User: Which surface of the target does this minibinder cover? The target is a ubiquitin-like protease family profile domain-containing protein from Moniliophthora roreri, or possibly one domain of it.

Target sequence: MSTPLRVPLVVFQHDLKGHTTRTEHWCLVALFSRERATVFELIGNSDTYGYVCSDSNNFHSSYPSLRGGVKVGSVPENRVEWLKKVLGTVGIHKYDVRRFDCQFWVLAALNMLGSTKLRGVKGNEIVLDGLNEAAIRFELFEERERWERGDDTFQEREYSS

Starting binder: STEAIDQFMEQFAELSDSGVSLDELKTAALDAILEALASGPNGYAEARSLLKQVFEFLAERTDDSDEKDEIFDFLEAVYSLFRQRAQEARRQ

Predicted complex (target, then binder):
Amino acid sequence: MSTPLRVPLVVFQHDLKGHTTRTEHWCLVALFSRERATVFELIGNSDTYGYVCSDSNNFHSSYPSLRGGVKVGSVPENRVEWLKKVLGTVGIHKYDVRRFDCQFWVLAALNMLGSTKLRGVKGNEIVLDGLNEAAIRFELFEERERWERGDDTFQEREYSS
Amino acid sequence: STEAIDQFMEQFAELSDSGVSLDELKTAALDAILEALASGPNGYAEARSLLKQVFEFLAERTDDSDEKDEIFDFLEAVYSLFRQRAQEARRQ
């Protein structure tokens, strides 16, 4: 019986028109290859926020707004459908623009995934690398710099060979 | 070098513990980062490593959202300086 393949769990950032680096759009991604991904994200604005998960077969090629990502953990491939459901339980706080946005949602999701509430789930063993917000933000700034130089960003390095 | 970064971070932590302002901490850090950047062929890597440790140190020690914004502004300003220095090097 083969062990399930583990795929990286990654925070990716998008350069949206009118956003600064602190307010770029973040999503959480289970990345199976450069192009195959499951994306978990908060969409909308302060009065319409909603959780969306979607599957992509053209992740790298269809999103020219991508500005790199940082690996925050790993997940067994066969647990991604469970992860879709669990991430739907992350609290969403409308009408609090100073304190809740898509970036906060991702950080809250990572906090929830690392919580003791999940410690009894057999066989799904999400592994988190323990990066705090500061580390995530620093590596995302570095990823944007790589992109601006024309250097490979995360998905290109991870699935190059 | 790793030893130089460790020595600075020990001094930086002592400075932080002495109660100086965030502006004074940012100034001390920027001076060290610029010195590292100018130090030789590995200067960018050393400046980046020092910036990472300074940023994580400052960010971990505040819960205040205005201070966090100042720390993030500092990070963005240093990256702007890195880009400016890279552009100047290409124009030589």

Expert: The binder lays its helices 3 and 4 against a target helix running from about E133 to E148. That surface offers small alanines (A134, A135), aromatic rings (F138, F141) and acidic side chains (E142, E145, E148). The binder also reaches the target's N132, T21 and R22. All structures and outcomes here are computed predictions, not measurements. Each step is compared with the template, meaning the best design so far.

User: The first step is L75V in binder helix 4, where the leucine rests against the target's F138 and F141. Is it true that this would leave binding unaffected?

Expert: No, predicted binding drops sharply, and the starting design remains the template. The variant has no reliable placement on the target. Valine is shorter and branches closer to the backbone, so it probably cannot fill the space beside those rings.

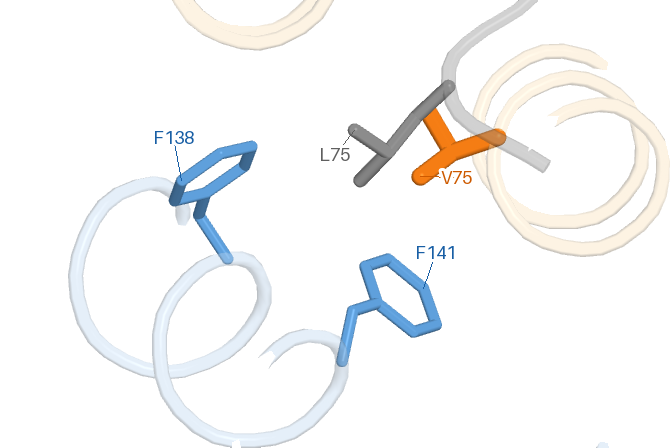
L75V beside the target's F138 and F141, with the old side chain gray, the new one orange and target residues blue. Dashes in these pictures mark polar contacts in a single prediction; the text counts only contacts that most of the models share.

User: Next come S65L and Q87E together, both in binder helix 4. Neither original residue keeps a steady contact with the target. What happens to binding?

Expert: It likely goes up, and both substitutions enter the template. L65 now lies against the target's loop residues R98 and R99, while E87 stays out of contact. Leucine can cover the hydrocarbon stems of arginines, which is a plausible explanation, but neither substitution is tested alone, so the gain belongs to the pair.

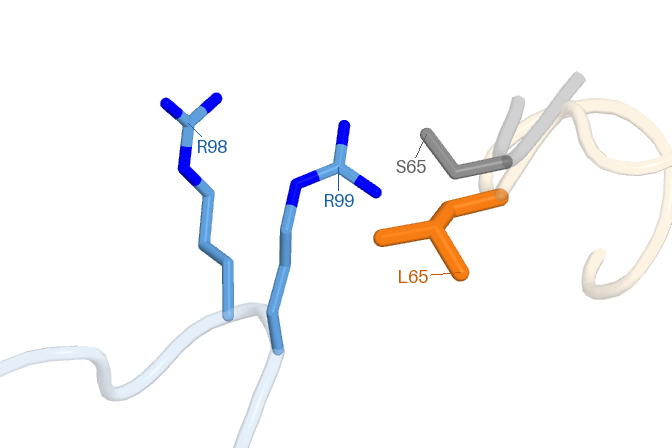
S65L with the target's R98 and R99.

User: In the template, E76 of helix 4 leans on the target's F141. Sort E76K into stronger binder, weaker binder or no change.

Expert: Stronger binder, as predicted, so K76 is carried forward. The lysine keeps the F141 contact, and the binder's F72 joins it there. Meanwhile the target's R22 loses its contact with F72 and its salt bridges to the binder's D69 and D73. The charge reversal may suit the acidic target helix and let helix 4 settle toward it.

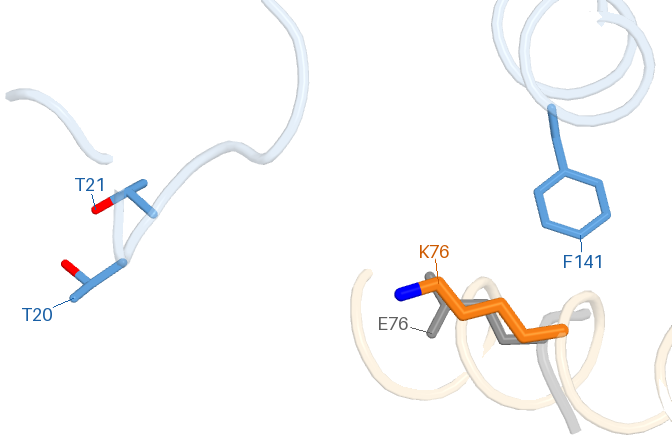
E76K with the target's T20, T21 and F141.

User: Q11, in binder helix 1, has no lasting contact with the target. Is Q11R likely to make the binder stickier?

Expert: No, binding is likely unchanged, and the template keeps Q11. The arginine finds no partner either, presumably because this position lies away from the interface.

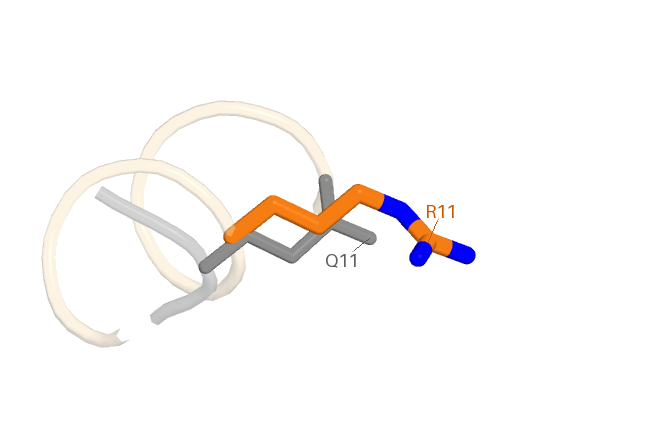
Q11R, with no target residue near enough to be drawn.

User: R48 in binder helix 3 touches the target's F138 and forms salt bridges with E139 and E142, though it also sits near the like-charged R146. Is the R48L variant worse at binding than the template?

Expert: Yes, far worse in the prediction, so R48 stays. No dependable bound arrangement emerges. Leucine could offer a nonpolar surface to the target's F138 but cannot pair with the glutamates, which suggests that those salt bridges outweigh any repulsion from R146.

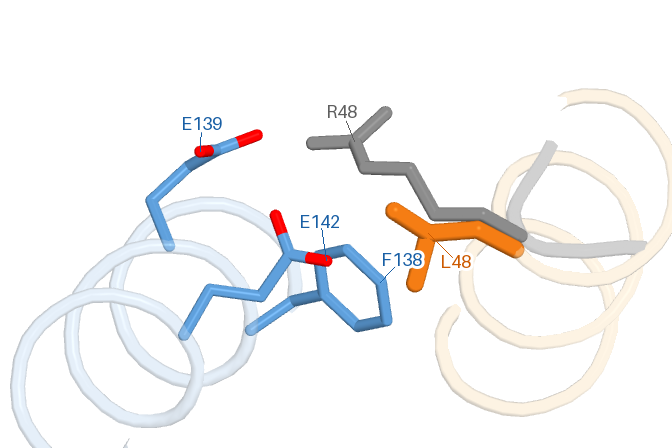
R48L laid onto the earlier design's pose, with the target's F138, E139 and E142.

User: F55 in helix 3 lies across the target's A134, R137 and F138. Is F55I bad news for binding?

Expert: Yes, the predicted loss is large, and F55 is kept. Isoleucine only grazes the target's A134. The binder's E56 loses its contact with A135, and its E60 loses both N132 and a hydrogen bond to the A134 backbone. New contacts, including a salt bridge from the binder's K68 to the target's E133, do not compensate. The broad ring probably seats this part of helix 3 in a way a compact, branched side chain cannot.

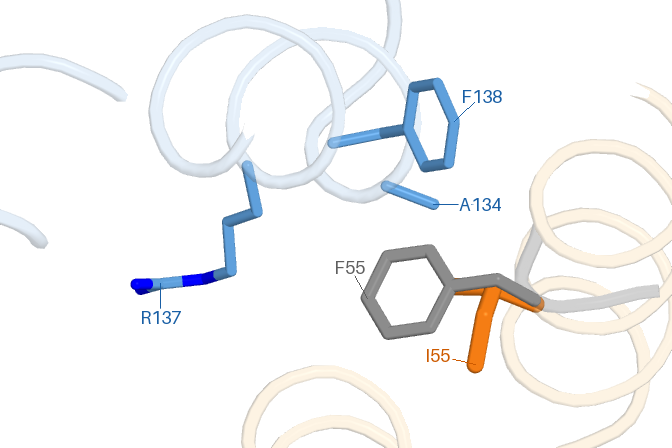
F55I with the target's A134, R137 and F138.

User: R83 in helix 4 forms a salt bridge with the target's E145. Would R83K leave binding unaffected?

Expert: No, binding is predicted to rise, and K83 joins the template. Lysine makes the same salt bridge, so the contacts do not explain the gain. Both residues supply a positive charge opposite the glutamate.

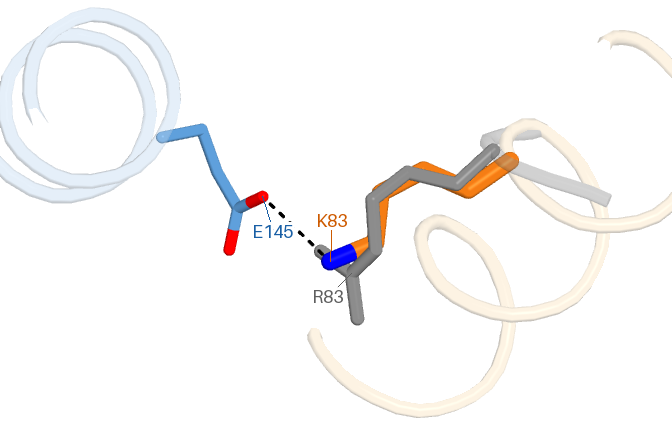
R83K with the target's E145.

User: K68 in helix 4 just brushes the target's E133. What happens to binding in the K68Y variant?

Expert: It likely goes down a long way, so K68 remains. The tyrosine meets the target's R137, while the binder's E60 trades its hydrogen bond to the A134 backbone for one to N132. Losing a positive charge near E133, or adding bulk that shifts the neighbors, could outweigh the new contact.

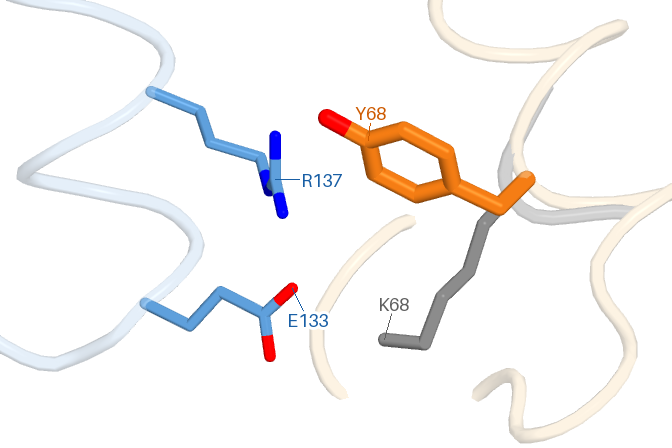
K68Y with the target's E133 and R137.

User: A59 in helix 3 makes only slight contact with the target's A134. Is A59P a stronger binder, a weaker binder or no change?

Expert: A much weaker binder by prediction, and the template stands. Proline touches A134 just as lightly, but the binder's F55 slides from the target's A134 and R137 toward F141, and its E56 also leaves A134. Added contacts, such as a salt bridge from the binder's K52 to E139, do not rescue it. Proline lacks the backbone hydrogen that a helix relies on, so it probably distorts helix 3.

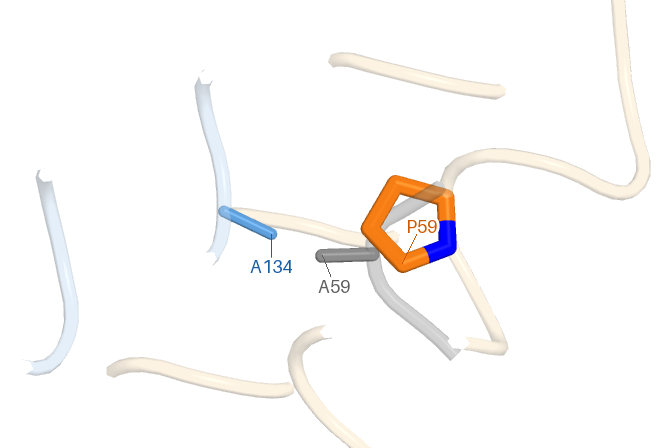
A59P with the target's A134.

User: K52, also in helix 3, lies along the target's F138. Is K52I likely to make the binder stickier?

Expert: No, likely far less sticky, and K52 is retained. The prediction cannot place this variant with any certainty. Lysine may suit the spot because its flexible stem covers the ring while its charge sits near the target's E139 and E142. Isoleucine has neither the reach nor the charge.

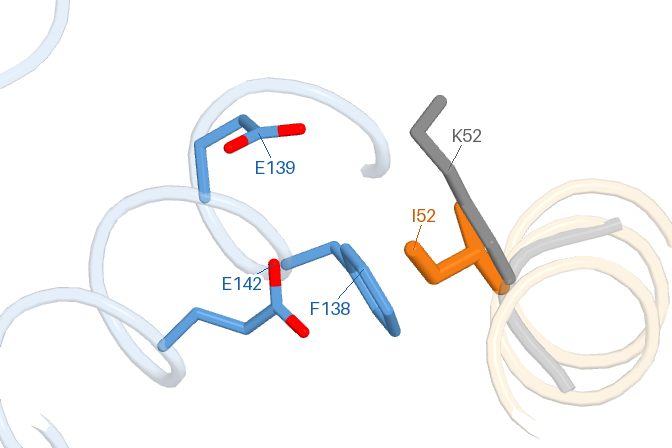
K52I laid onto the earlier design's pose, with the target's F138, E139 and E142.

User: Back in helix 4, K76 rests on the target's F141. Does K76Y bind worse than the template?

Expert: Yes, it is predicted to be much worse, so the lysine stays. Its position on the target becomes uncertain. Glutamate and lysine both lie against F141 with slender, flexible side chains, so a rigid ring may be too bulky here, and it also gives up the positive charge.

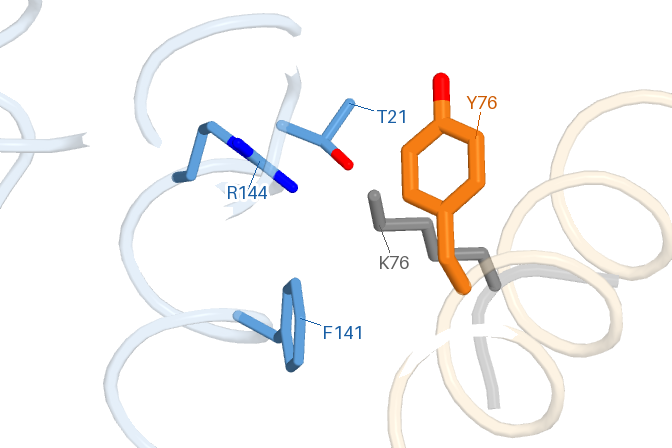
K76Y with the target's T21, F141 and R144.

User: The binder's L75 still contacts the target's F138 and F141. Is L75H bad news for binding?

Expert: Yes, the computed drop is large, and L75 remains. As with valine, no trustworthy complex appears. Histidine is flat and polar, so together the variants suggest that this spot needs both the shape of leucine and its nonpolar character.

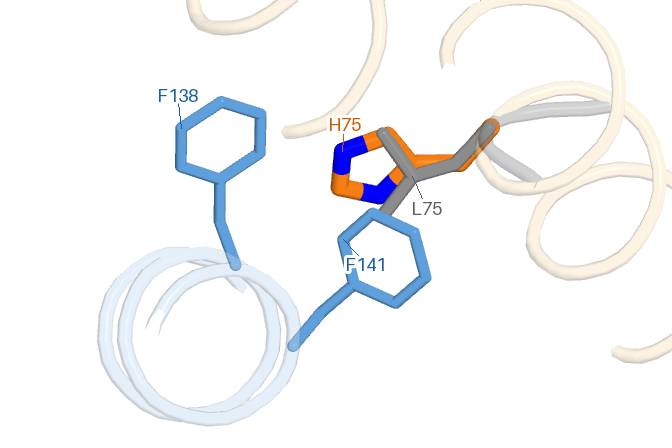
L75H laid onto the earlier design's pose, with the target's F138 and F141.

User: The next step is A59E, at the helix 3 alanine that skims the target's A134. Is it true that binding would be unaffected?

Expert: No, it is expected to drop, though less than with proline, and the substitution is discarded. Glutamate makes fuller contact with A134 but brings a negative charge close to the target's E133. The binder's E60 also loses its hydrogen bond to the A134 backbone. Repulsion is the likely cost.

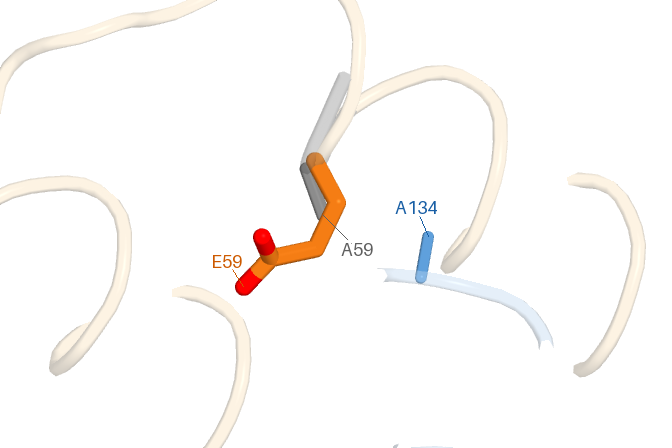
A59E with the target's A134.

User: What happens to binding if the same alanine, with its light touch on the target's A134, is replaced as A59Y?

Expert: It likely goes up, and Y59 enters the template. Tyrosine lies against the target's E133, A134 and R137 and hydrogen-bonds to E133 and R137, while the binder's F55 gives up its R137 contact. The position apparently has room for a large side chain, and tyrosine fills it without the helix strain of proline or the charge of glutamate.

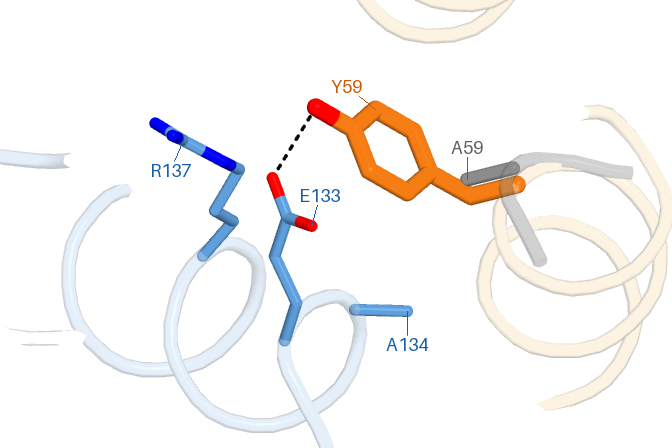
A59Y with the target's E133, A134 and R137.

User: L51 in helix 3 now only grazes the target's F138. Sort L51I: stronger, weaker or no change?

Expert: No change is predicted, so the template keeps L51. Isoleucine touches the ring just as lightly. The binder's F55 regains the target's R137 and its K83 adds a salt bridge to E148, without a clear benefit. This marginal contact seems to accept either nonpolar shape.

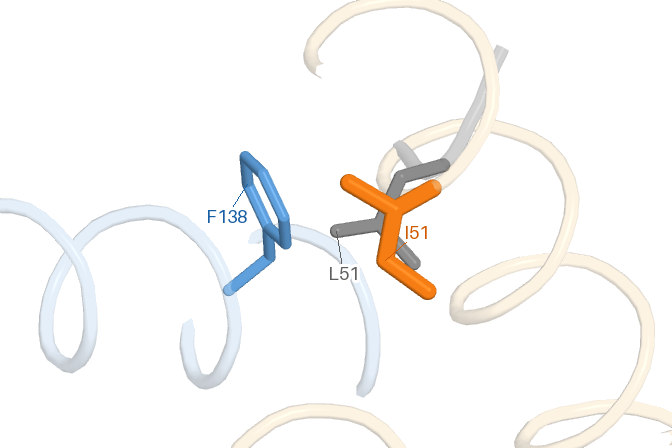
L51I with the target's F138.

User: F72 in helix 4 sits against the target's F141. Is F72M likely to make the binder stickier?

Expert: No, binding is likely about the same, and F72 stays. Methionine leaves F141 and just reaches the target's R137, which the binder's F55 also contacts again. The lost contact may matter little because the binder's L75, K76 and Y79 also cover F141.

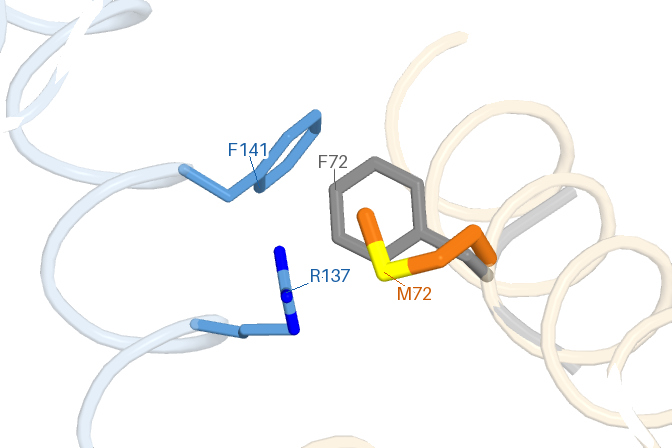
F72M with the target's R137 and F141.

User: E60 in helix 3 touches the target's N132 and A134 and hydrogen-bonds to the A134 backbone, but lies close to the like-charged E133. Is E60S worse at binding than the template?

Expert: No, the two are comparable in the prediction, and E60 is kept. Serine hydrogen-bonds to the target's N132, while the binder's K68 forms a salt bridge with E133 and its F55 touches R137. These gains and the relief of repulsion may balance the lost contacts.

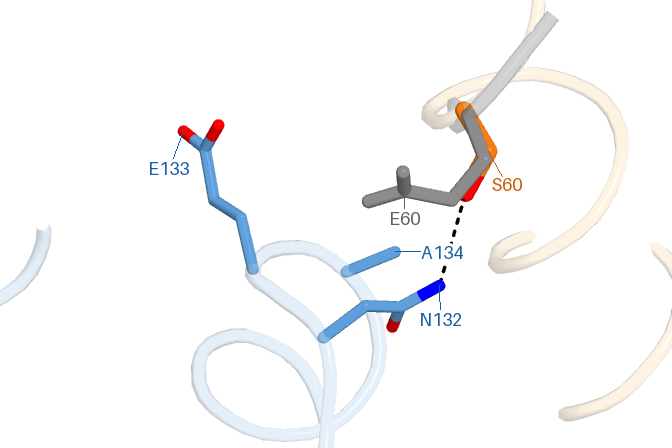
E60S with the target's N132, E133 and A134.

User: Returning to the binder's F72 and its contact with the target's F141, is F72H bad news for binding?

Expert: It is predicted to be neither good nor bad, so the template is unchanged. Histidine keeps only a faint contact with F141, and the binder's F55 again meets the target's R137. Along with methionine, this suggests that close contact between the two rings is dispensable.

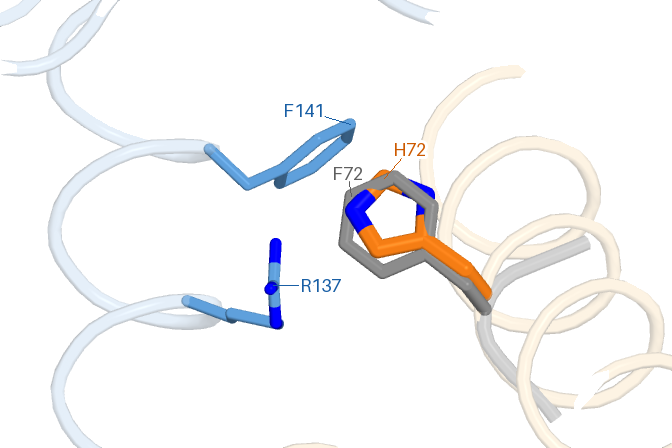
F72H with the target's R137 and F141.

User: Which design is best overall?

Expert: The template carrying A59Y, S65L, E76K, R83K and Q87E. It is predicted to bind far better than the start, and its interface is modelled with confidence.

Final binder: STEAIDQFMEQFAELSDSGVSLDELKTAALDAILEALASGPNGYAEARSLLKQVFEFLYERTDDLDEKDEIFDFLKAVYSLFKQRAEEARRQ

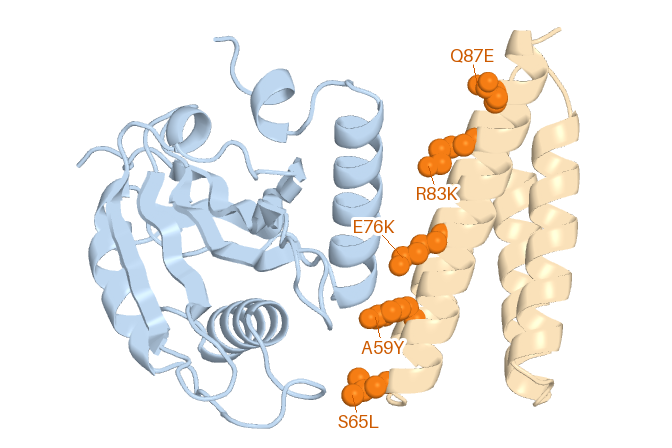
The whole final complex, with the target pale blue, the binder pale orange and the side chains that differ from the start as orange spheres.

User: What does this target want from a binder?

Expert: The predictions favor a closely fitted nonpolar center, with the binder's F55 over the target's A134 and F138, and its L75 against F138 and F141. The binder's Y79 also covers F141 and hydrogen-bonds to E142, though no step tests it.

Around that center they favor long, positive side chains on the binder: R48 paired with the target's E142, K83 paired with E145, and K52 and K76 lying along the aromatic rings. Near the start of the target helix, they favor tyrosine at binder position 59, hydrogen-bonded to E133 and R137. The binder's L65, D66 and D69 extend the interface to the target's R98, although their separate contributions are unknown.

Binder positions 11, 51, 60 and 72 tolerate the substitutions tried. The predictions argue against shrinking F55 or L75, putting a polar ring at 75, replacing the positive residues at 48, 52, 68 or 76 with nonpolar or aromatic ones, and placing proline or a negative charge at 59.